# Case study: a nanobody against a DUF4440 domain-containing protein

The target is a DUF4440 domain-containing protein from Alphaproteobacteria, and the binder is a nanobody, numbered here sequentially along its chain.

Target sequence: MSFTDRALAEIDGLHRVLQRWFRAEGERDPALVLAHFDPGYTMITTAGTLLTLDVFRAALPGFWGSRPGLVMEIGRETVIHASPGSAVLTYTERQHLNGAVTDRFSTVLMLDRGEAGPAWRHLQETMIA

Starting nanobody: QVQLVETGGGLVQAGGSLRLSCAASGNNVSRFLYGWFRQAPGKQRELVAAINHNGDIDYADSVKGRFTISRDNTKGSVYLQMNSLKPEDTAVYYCAALDFNAPDPFDQYWGRGTQVTVSS

Predicted starting complex, target first:
């Protein structure tokens, strides 16, 4: 599979890992989540705040089981630019939790790590009204 | 609305101590992750210490053994005791909070920061 095919698949793949984490399912090992991220990972949240990997790592144990029953549905995965070693992708995310539905439209920069799989380098999420 | 206000910064000589305080106000503040972060001029902000609602603590390697984070949920306060201060600890120190149960769990609240200056 090409890097961009793996990057498209990685979007849903990470969300399966995160969904299980938020639901307290599977192995409670933060390294399994953190392995998806480049050491320089940053995220702009829907509130416009900047999250660094250090903050995410510190928060991750507290997220375990914090959203029982969470469903994250990924759609419209699209490569909008690719270069050797990197790609920019967009996707939608619908979350179901406690009878509520929220939607996001997101942009991600991923880096090619070969057989280690794509690494999330930067994410920006926008809440869909 | 959650609000965070830092106090306790100032000028101190190397080897000295300071205690930073963060007053948190708002709903559900006892269940938040709290962290102290710092940013020196020209550098990226970095995590110094974090404390979860259940008392789990994480420290940056550069401050282990010198800094201690604690919280007092009855006062809505978070503290950073900084001992054996070095000039490289000079930075603006920020209190931050994250509500694990918020609709966006990665959203954060930030204080305005307090300056810590360590002279040699």
């Amino acid at each position: 599979m090409s890097f961009t095919d793996r990057a498209l698949a990685e979007i849903d793949g990470l969300h399966r890992v995160l969904q299980r984490w938020f639901r307290a399912e599977g192995e409670r090992d933060p390294a399994l989540v953190l392995a998806h991220f480049d050491p320089g990972y940053t995220m702009i949240t829907t509130a416009g705040t900047l999250l660094t990997l250090d903050v995410f790592r510190a928060a991750l144990p507290g997220f375990w089981g914090s959203r029982p029953g969470l469903v994250m549905e990924i759609g419209r995965e699209t490569v909008i630019h690719a270069s050797p070693g990197s790609a920019v992708l967009t996707y939608t995310e619908r979350q179901h939790l406690n009878g509520a539905v929220t939607d996001r439209f997101s942009t991600v920069l991923m880096l090619d790590r070969g057989e280690a799989g794509p690494a999330w380098r930067h994410l920006q999420e926008t809440m869909i009204a | 609305q959650v609000q965070l206000v830092e106090t306790g910064g100032g000028l101190v000589q190397a080897g000295g101590s300071l205690r930073l305080s963060c007053a948190a106000s708002g709903n559900n503040v006892s269940r938040f992750l709290y962290g102290w972060f710092r940013q020196a001029p020209g550098k990226q902000r970095e995590l110094v210490a974090a404390i979860n609602h259940n008392g789990d603590i994480d420290y940056a390697d550069s401050v282990k053994g010198r800094f201690t984070i604690s919280r007092d949920n009855t006062k809505g306060s978070v503290y950073l005791q900084m001992n054996s201060l070095k000039p490289e600890d000079t930075a603006v120190y920020y209190c931050a909070a994250l509500d694990f149960n918020a609709p966006d769990p990665f959203d954060q609240y930030w204080g305005r920061g307090t300056q810590v200056t360590v002279s040699s």

All structures and outcomes described here are computed, not measured, so real binding could turn out differently.

Mutant 1. The edits were L98V, P103I and D107S, all in CDR3 of the starting nanobody, the first parent sequence. Leu98 packed against the target's Phe63, and Pro103 only grazed the target's Arg67 and Arg104. Asp107 did more: its side chain hydrogen-bonded to Thr45 and to the backbone of Ala47. By the score, the mutant was inferior by a wide margin, and the parent sequence was kept. Val98 and Ser107 held no steady contact, Ile103 still only grazed Arg67, and the binder's Asp104 lost part of its hold on Thr46. Serine is shorter than aspartate and uncharged, which may be why the Thr45 and Ala47 bonds disappeared, but the three edits cannot be separated.

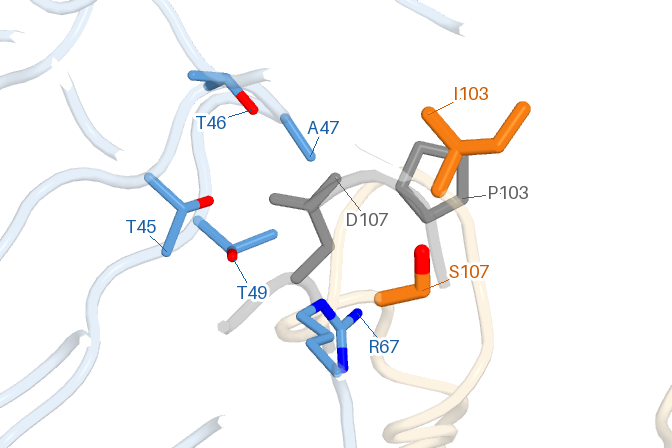
Close-up of D107S and P103I near target residues Thr45, Thr46, Ala47, Thr49 and Arg67, with the old side chains gray, the new ones orange and the target's residues blue. Throughout, dashed lines are the polar contacts of just the one model drawn; the text counts only contacts that most of the models share.

Mutant 2. D58Q in CDR2 was combined with D104E and F106D in CDR3. Asp58 lightly touched the target's Ala58. Asp104 hydrogen-bonded to Thr46, though it also sat near the like-charged Glu125. Phe106 lay among Met43, Leu51, Phe56 and Phe63. The calculation strongly disfavored this mutant, and the parent sequence stood. The model gave no reliable placement for the complex, so the new contacts cannot be read. A likely contributor is F106D, which puts a charge where a ring had nonpolar neighbors.

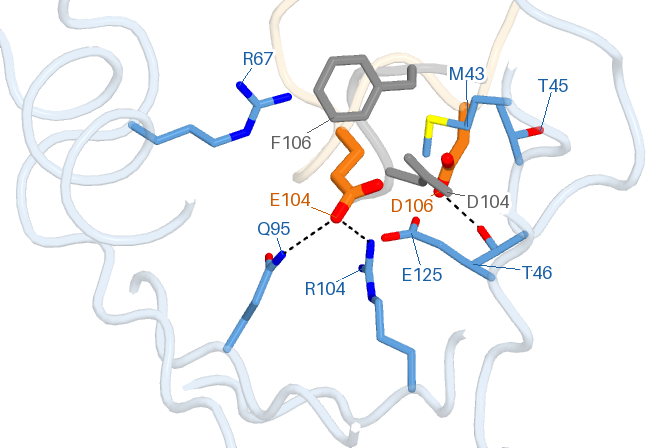
Close-up of D104E and F106D, with target residues Met43, Thr45, Thr46, Arg67, Gln95, Arg104 and Glu125.

Mutant 3. L33E in CDR1 was paired with D58E in CDR2. Leu33 packed on the target's Ala59, while Asp58 made only slight contact with Ala58. The mutant was far inferior by the score and was not carried forward. Again the binder could not be placed with confidence. D58E keeps the negative charge, whereas L33E introduces one beside an alanine, so the second change is the more probable source of trouble, though the pair was never split.

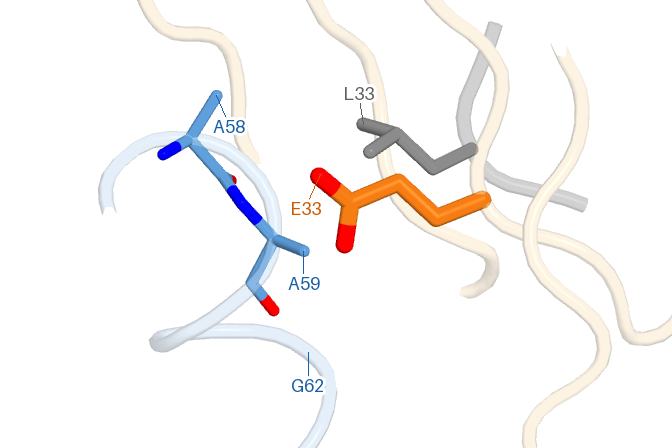
Close-up of L33E, with target residues Ala58, Ala59 and Gly62.

Mutant 4. L33M and F100L exchanged one nonpolar side chain for another. Leu33 packed on Ala59. Phe100, in CDR3, packed on Ala59, Gly62 and Phe63, and its backbone hydrogen-bonded to Arg67. This mutant was favored by the calculation and became the parent sequence. Met33 reached Ala58 as well as Ala59, and Leu100 kept every contact of the phenylalanine. Elsewhere there were gains and losses: Asp58 now packed on Ala58, but Leu98 let go of Phe63. Both edits preserve nonpolar character, which suits this surface, but the contacts do not show which one helped.

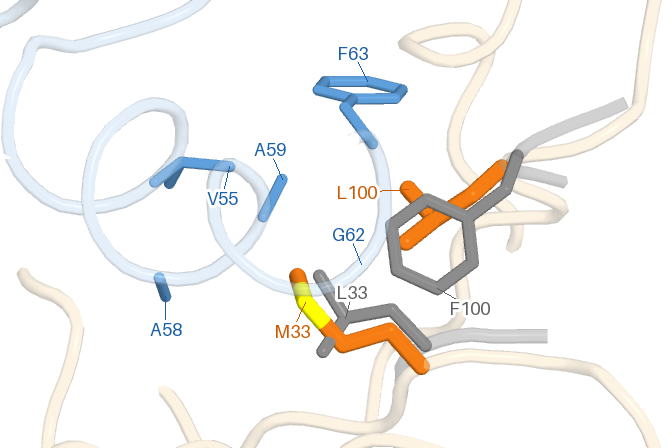
Close-up of F100L and L33M, with target residues Val55, Ala58, Ala59, Gly62 and Phe63.

Mutant 5. M33L restored the original leucine, D58Y replaced an acid with an aromatic residue, and D104R reversed a charge. Met33 packed on Ala58 and Ala59. Asp58 formed a salt bridge with the target's Arg57 and packed on Ala58. Asp104 hydrogen-bonded to Thr46 and to the backbone of Ala47. By the score the mutant was superior, so all three edits were carried forward. Tyr58 hydrogen-bonded to Asp54 and packed on Asp54, Arg57 and Ala58; Arg104 hydrogen-bonded to the backbone of Thr46 and packed on Ala47; Leu33 kept only Ala59. The larger tyrosine plausibly offers more surface than aspartate, but the gain belongs to the set.

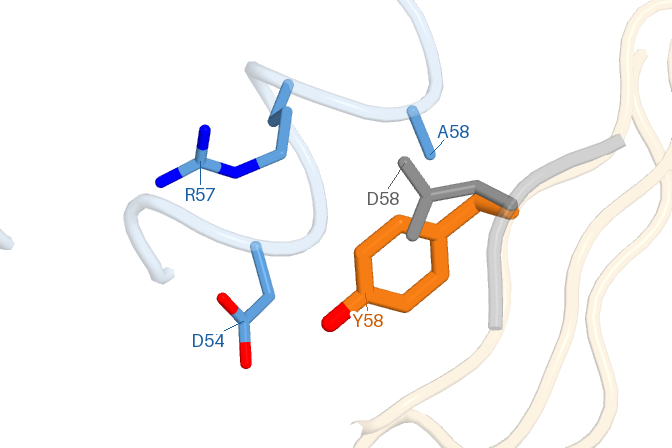
Close-up of D58Y, with target residues Asp54, Arg57 and Ala58.

Mutant 6. V29P and R31N fell in CDR1, and L98Y in CDR3. Neither Val29 nor Arg31 held a steady contact, and Leu98 only brushed Val55. The calculation favored the mutant, which became the new parent sequence. Asn31 hydrogen-bonded to the backbone of Gly62, Tyr98 packed on Val55, and Phe106 added Val55 and Ala59 to its contacts. Pro29 still touched nothing. Tyrosine's ring probably covers Val55 better than leucine did, though the share of each edit is unknown.

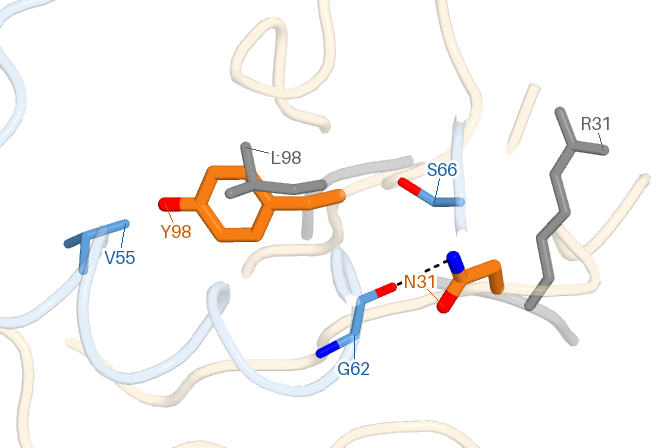
Close-up of R31N and L98Y, with target residues Val55, Gly62 and Ser66.

Mutant 7. N31T, L33K and F106L were made together. Asn31 held the Gly62 backbone, Leu33 packed on Ala58 and Ala59, and Phe106 sat against Leu51, Val55, Ala59 and Phe63. The outcome was inferior by a large margin, and the parent sequence stayed. No trustworthy arrangement emerged, so there are no new contacts to describe. Lysine's positive charge is a poor match for the two alanines, which may account for part of the loss.

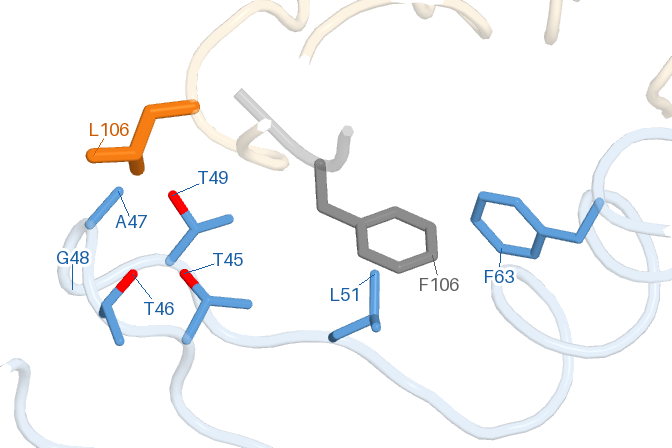
Close-up of F106L, the mutant laid onto the parent's pose, with target residues Thr45, Thr46, Ala47, Gly48, Thr49, Leu51 and Phe63.

Mutant 8. N52D was a single edit in CDR2, where Asn52 skimmed Pro61 and Gly62. The calculation neither favored nor disfavored it, and the parent sequence was retained. Asp52 skimmed the same two residues. With so little contact before or after, the added charge probably had little to act on.

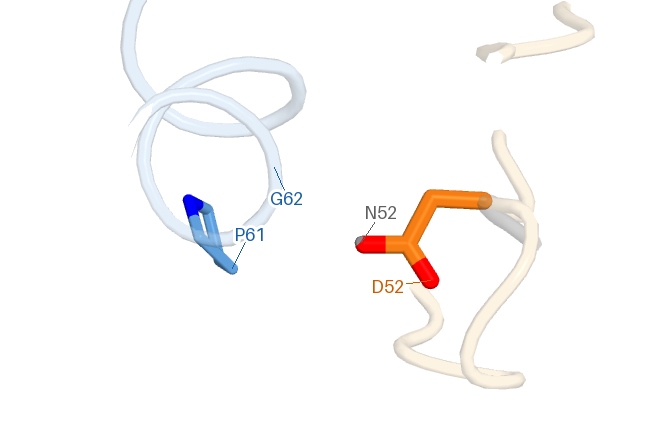
Close-up of N52D, with target residues Pro61 and Gly62.

Mutant 9. Y58D and L100F returned two positions to their starting residues, and A102E put an acid in CDR3. Tyr58 hydrogen-bonded to Asp54 and packed on Asp54, Arg57 and Ala58. Leu100 packed on Ala59, Gly62 and Phe63, and both Leu100 and Ala102 hydrogen-bonded to Arg67 through their backbones. The mutant was heavily disfavored by the calculation and dropped. Asp58 formed a salt bridge with Arg57, and Glu102 formed one with the target's Arg104. Phe100 kept its Arg67 bond and reached Leu51, but the binder shifted, and Asn31 lost Gly62. The new charge pairs apparently did not make up for the contacts lost.

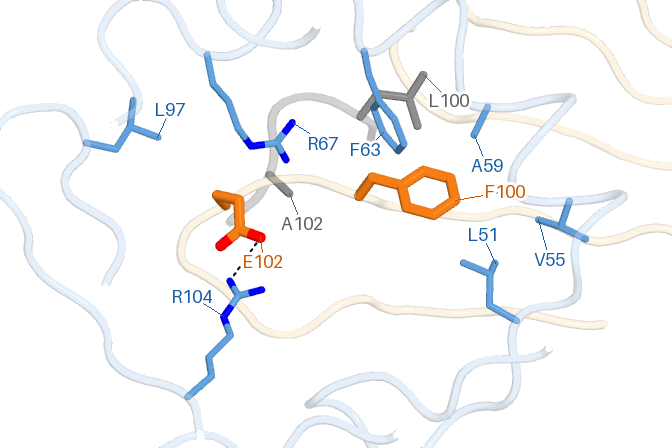
Close-up of L100F and A102E, with target residues Leu51, Val55, Ala59, Phe63, Arg67, Leu97 and Arg104.

Mutant 10. L33F, L100M and N101R were combined. Leu33 packed on Ala58 and Ala59, Leu100 on Ala59, Gly62 and Phe63, while Asn101 scarcely met Ser66 and Arg67. By the score this was far inferior, leaving the parent sequence in place. Phe33 added Val55, and Met100 kept all of leucine's contacts, yet the binder shifted, losing Asn31's bond to Gly62 and Phe106's packing on Val55. Arg101 brought a positive charge near the target's Arg67, a possible source of repulsion.

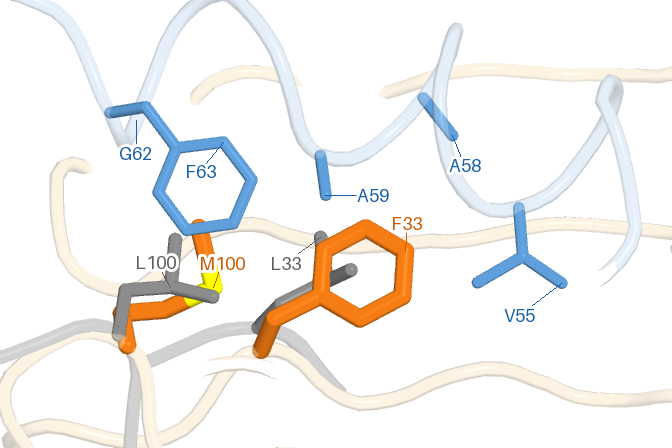
Close-up of L100M and L33F, with target residues Val55, Ala58, Ala59, Gly62 and Phe63.

Mutant 11. Y58R, Y98R and R104H changed three contact positions. Tyr58 engaged Asp54, Arg57 and Ala58, Tyr98 packed on Val55, and the binder's Arg104 packed on Ala47. The calculation disfavored the mutant strongly, and its edits were discarded. The model could not settle on a binding arrangement. Y98R sets a charge against nonpolar Val55, which may have contributed.

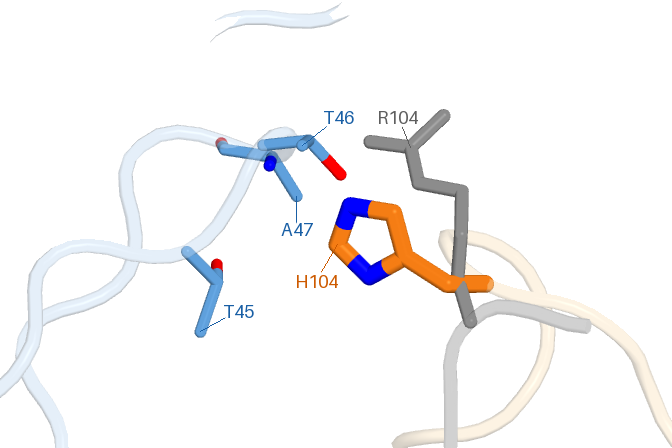
Close-up of R104H, the mutant laid onto the parent's pose, with target residues Thr45, Thr46 and Ala47.

Mutant 12. D56T in CDR2 accompanied Y98E in CDR3. Asp56 lightly touched Pro61, and Tyr98 packed on Val55. Much inferior by the score, the mutant left the parent sequence unchanged, and its placement was too uncertain to interpret. Glutamate, like the arginine tried before it, would put charge beside Val55, a plausible but unisolated cause.

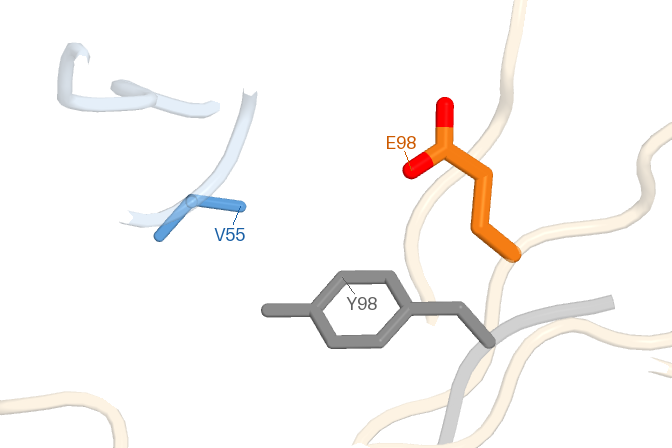
Close-up of Y98E, with target residue Val55.

Mutant 13. P103T was made alone, at a CDR3 position with no steady contact. The score was essentially level, and the parent sequence was kept. Thr103 merely grazed Thr46 and Met127. Around it, Tyr98 gained Leu51 and Phe106 gained Thr45, while Asn31 lost Gly62 and Ala102 lost its backbone bond to Arg67. These gains and losses may roughly cancel.

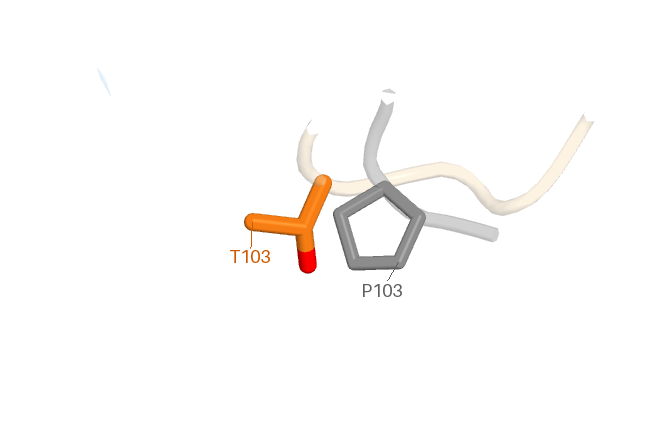
Close-up of P103T, with no target residue close enough to be drawn.

Mutant 14. D56E lengthened an acid that lightly touched Pro61, and N101T replaced an asparagine that grazed Ser66 and Arg67. The mutant was inferior by the score, and the parent sequence held. Glu56 formed a salt bridge with the target's Arg28 and packed on Pro61, while Thr101 only grazed Arg67. Phe106 and Asn52 also gained contacts, so the contacts do not explain the loss.

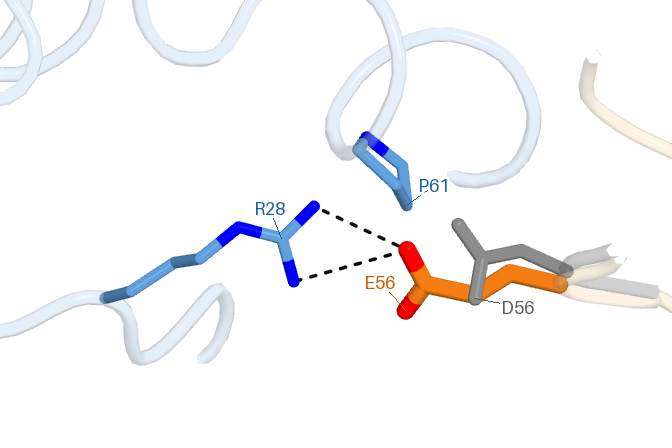
Close-up of D56E, with target residues Arg28 and Pro61.

Mutant 15. Y58Q and L100I altered two well-used positions. Tyr58 hydrogen-bonded to Asp54 and packed on Asp54, Arg57 and Ala58; Leu100 packed on Ala59, Gly62 and Phe63 and bonded to Arg67 through its backbone. The calculation disfavored the pair by a wide margin, so neither was adopted. Gln58 packed on Arg57 and hydrogen-bonded to the backbone of Ala58, but lost Asp54. Ile100 kept Gly62 and Phe63 but lost Ala59 and the Arg67 bond. Without an aromatic ring, Gln58 probably covers this surface less well.

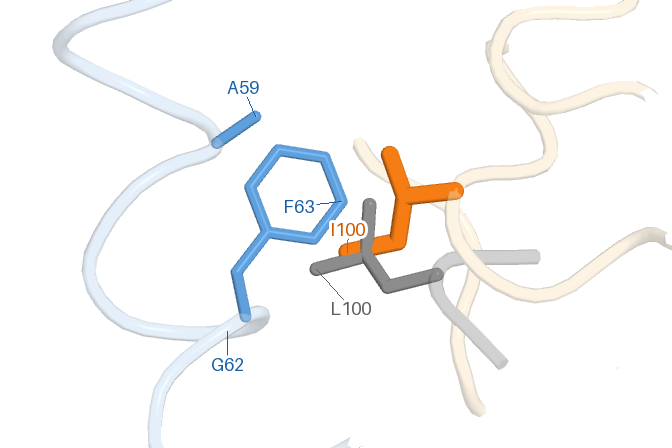
Close-up of L100I, with target residues Ala59, Gly62 and Phe63.

Mutant 16. Q108A was a single edit near the end of CDR3, where Gln108 only brushed Thr49. It was superior by the score and was carried forward. Ala108 made no steady contact at all. One possible reason is that glutamine's polar group was poorly used here, so little was lost by removing it.

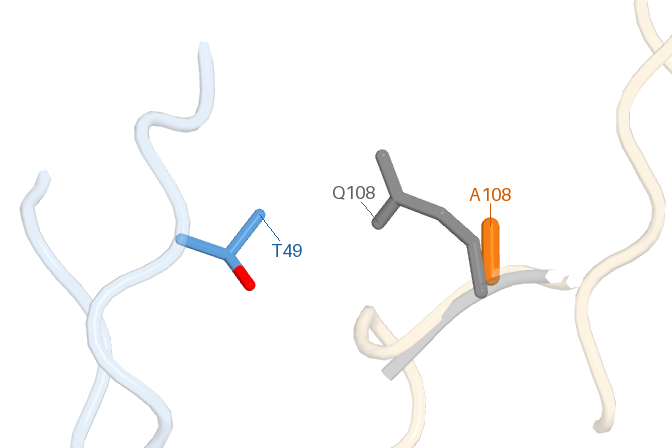
Close-up of Q108A, with target residue Thr49.

This last mutant is the overall best, far superior to the starting nanobody by the score. It carries V29P, R31N, D58Y, L98Y, F100L, D104R and Q108A.

Final nanobody: QVQLVETGGGLVQAGGSLRLSCAASGNNPSNFLYGWFRQAPGKQRELVAAINHNGDIYYADSVKGRFTISRDNTKGSVYLQMNSLKPEDTAVYYCAAYDLNAPRPFDAYWGRGTQVTVSS

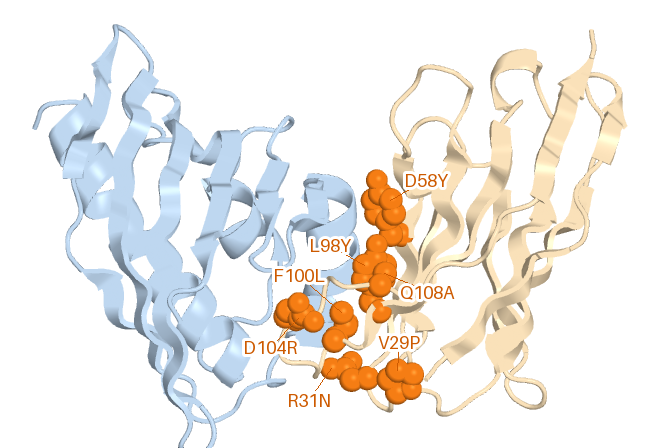
The whole final complex, with the target pale blue, the binder pale orange and the side chains that differ from the start shown as orange spheres.

What this target wants from a binder, as far as the predictions go, is a largely nonpolar surface with a few well-placed polar contacts. Phe106 is central, packing among Thr45, Leu51, Val55, Phe56, Ala59 and Phe63; the mutants that replaced it with aspartate or leucine both fared far worse, though always alongside other edits. Position 33 favors leucine or methionine against Ala58 and Ala59, and charged residues there look risky. Leucine suits position 100, next to Ala59, Gly62 and Phe63. Phenylalanine served there in the starting design, but the later sets containing phenylalanine, methionine or isoleucine all lost.

Tyrosine is favored at position 58, where it meets Asp54, Arg57 and Ala58, and at position 98, against Val55. Asn31 can hold the backbone of Gly62, and Arg104 can pack on Ala47. The predictions advise against placing charge beside Val55 or the alanines, and against counting on a new salt bridge to repay lost packing. Positions 52 and 103 tolerated the single edits tried, and trimming position 108 helped. Most other lessons rest on combined edits, so single changes would be the natural way to test them.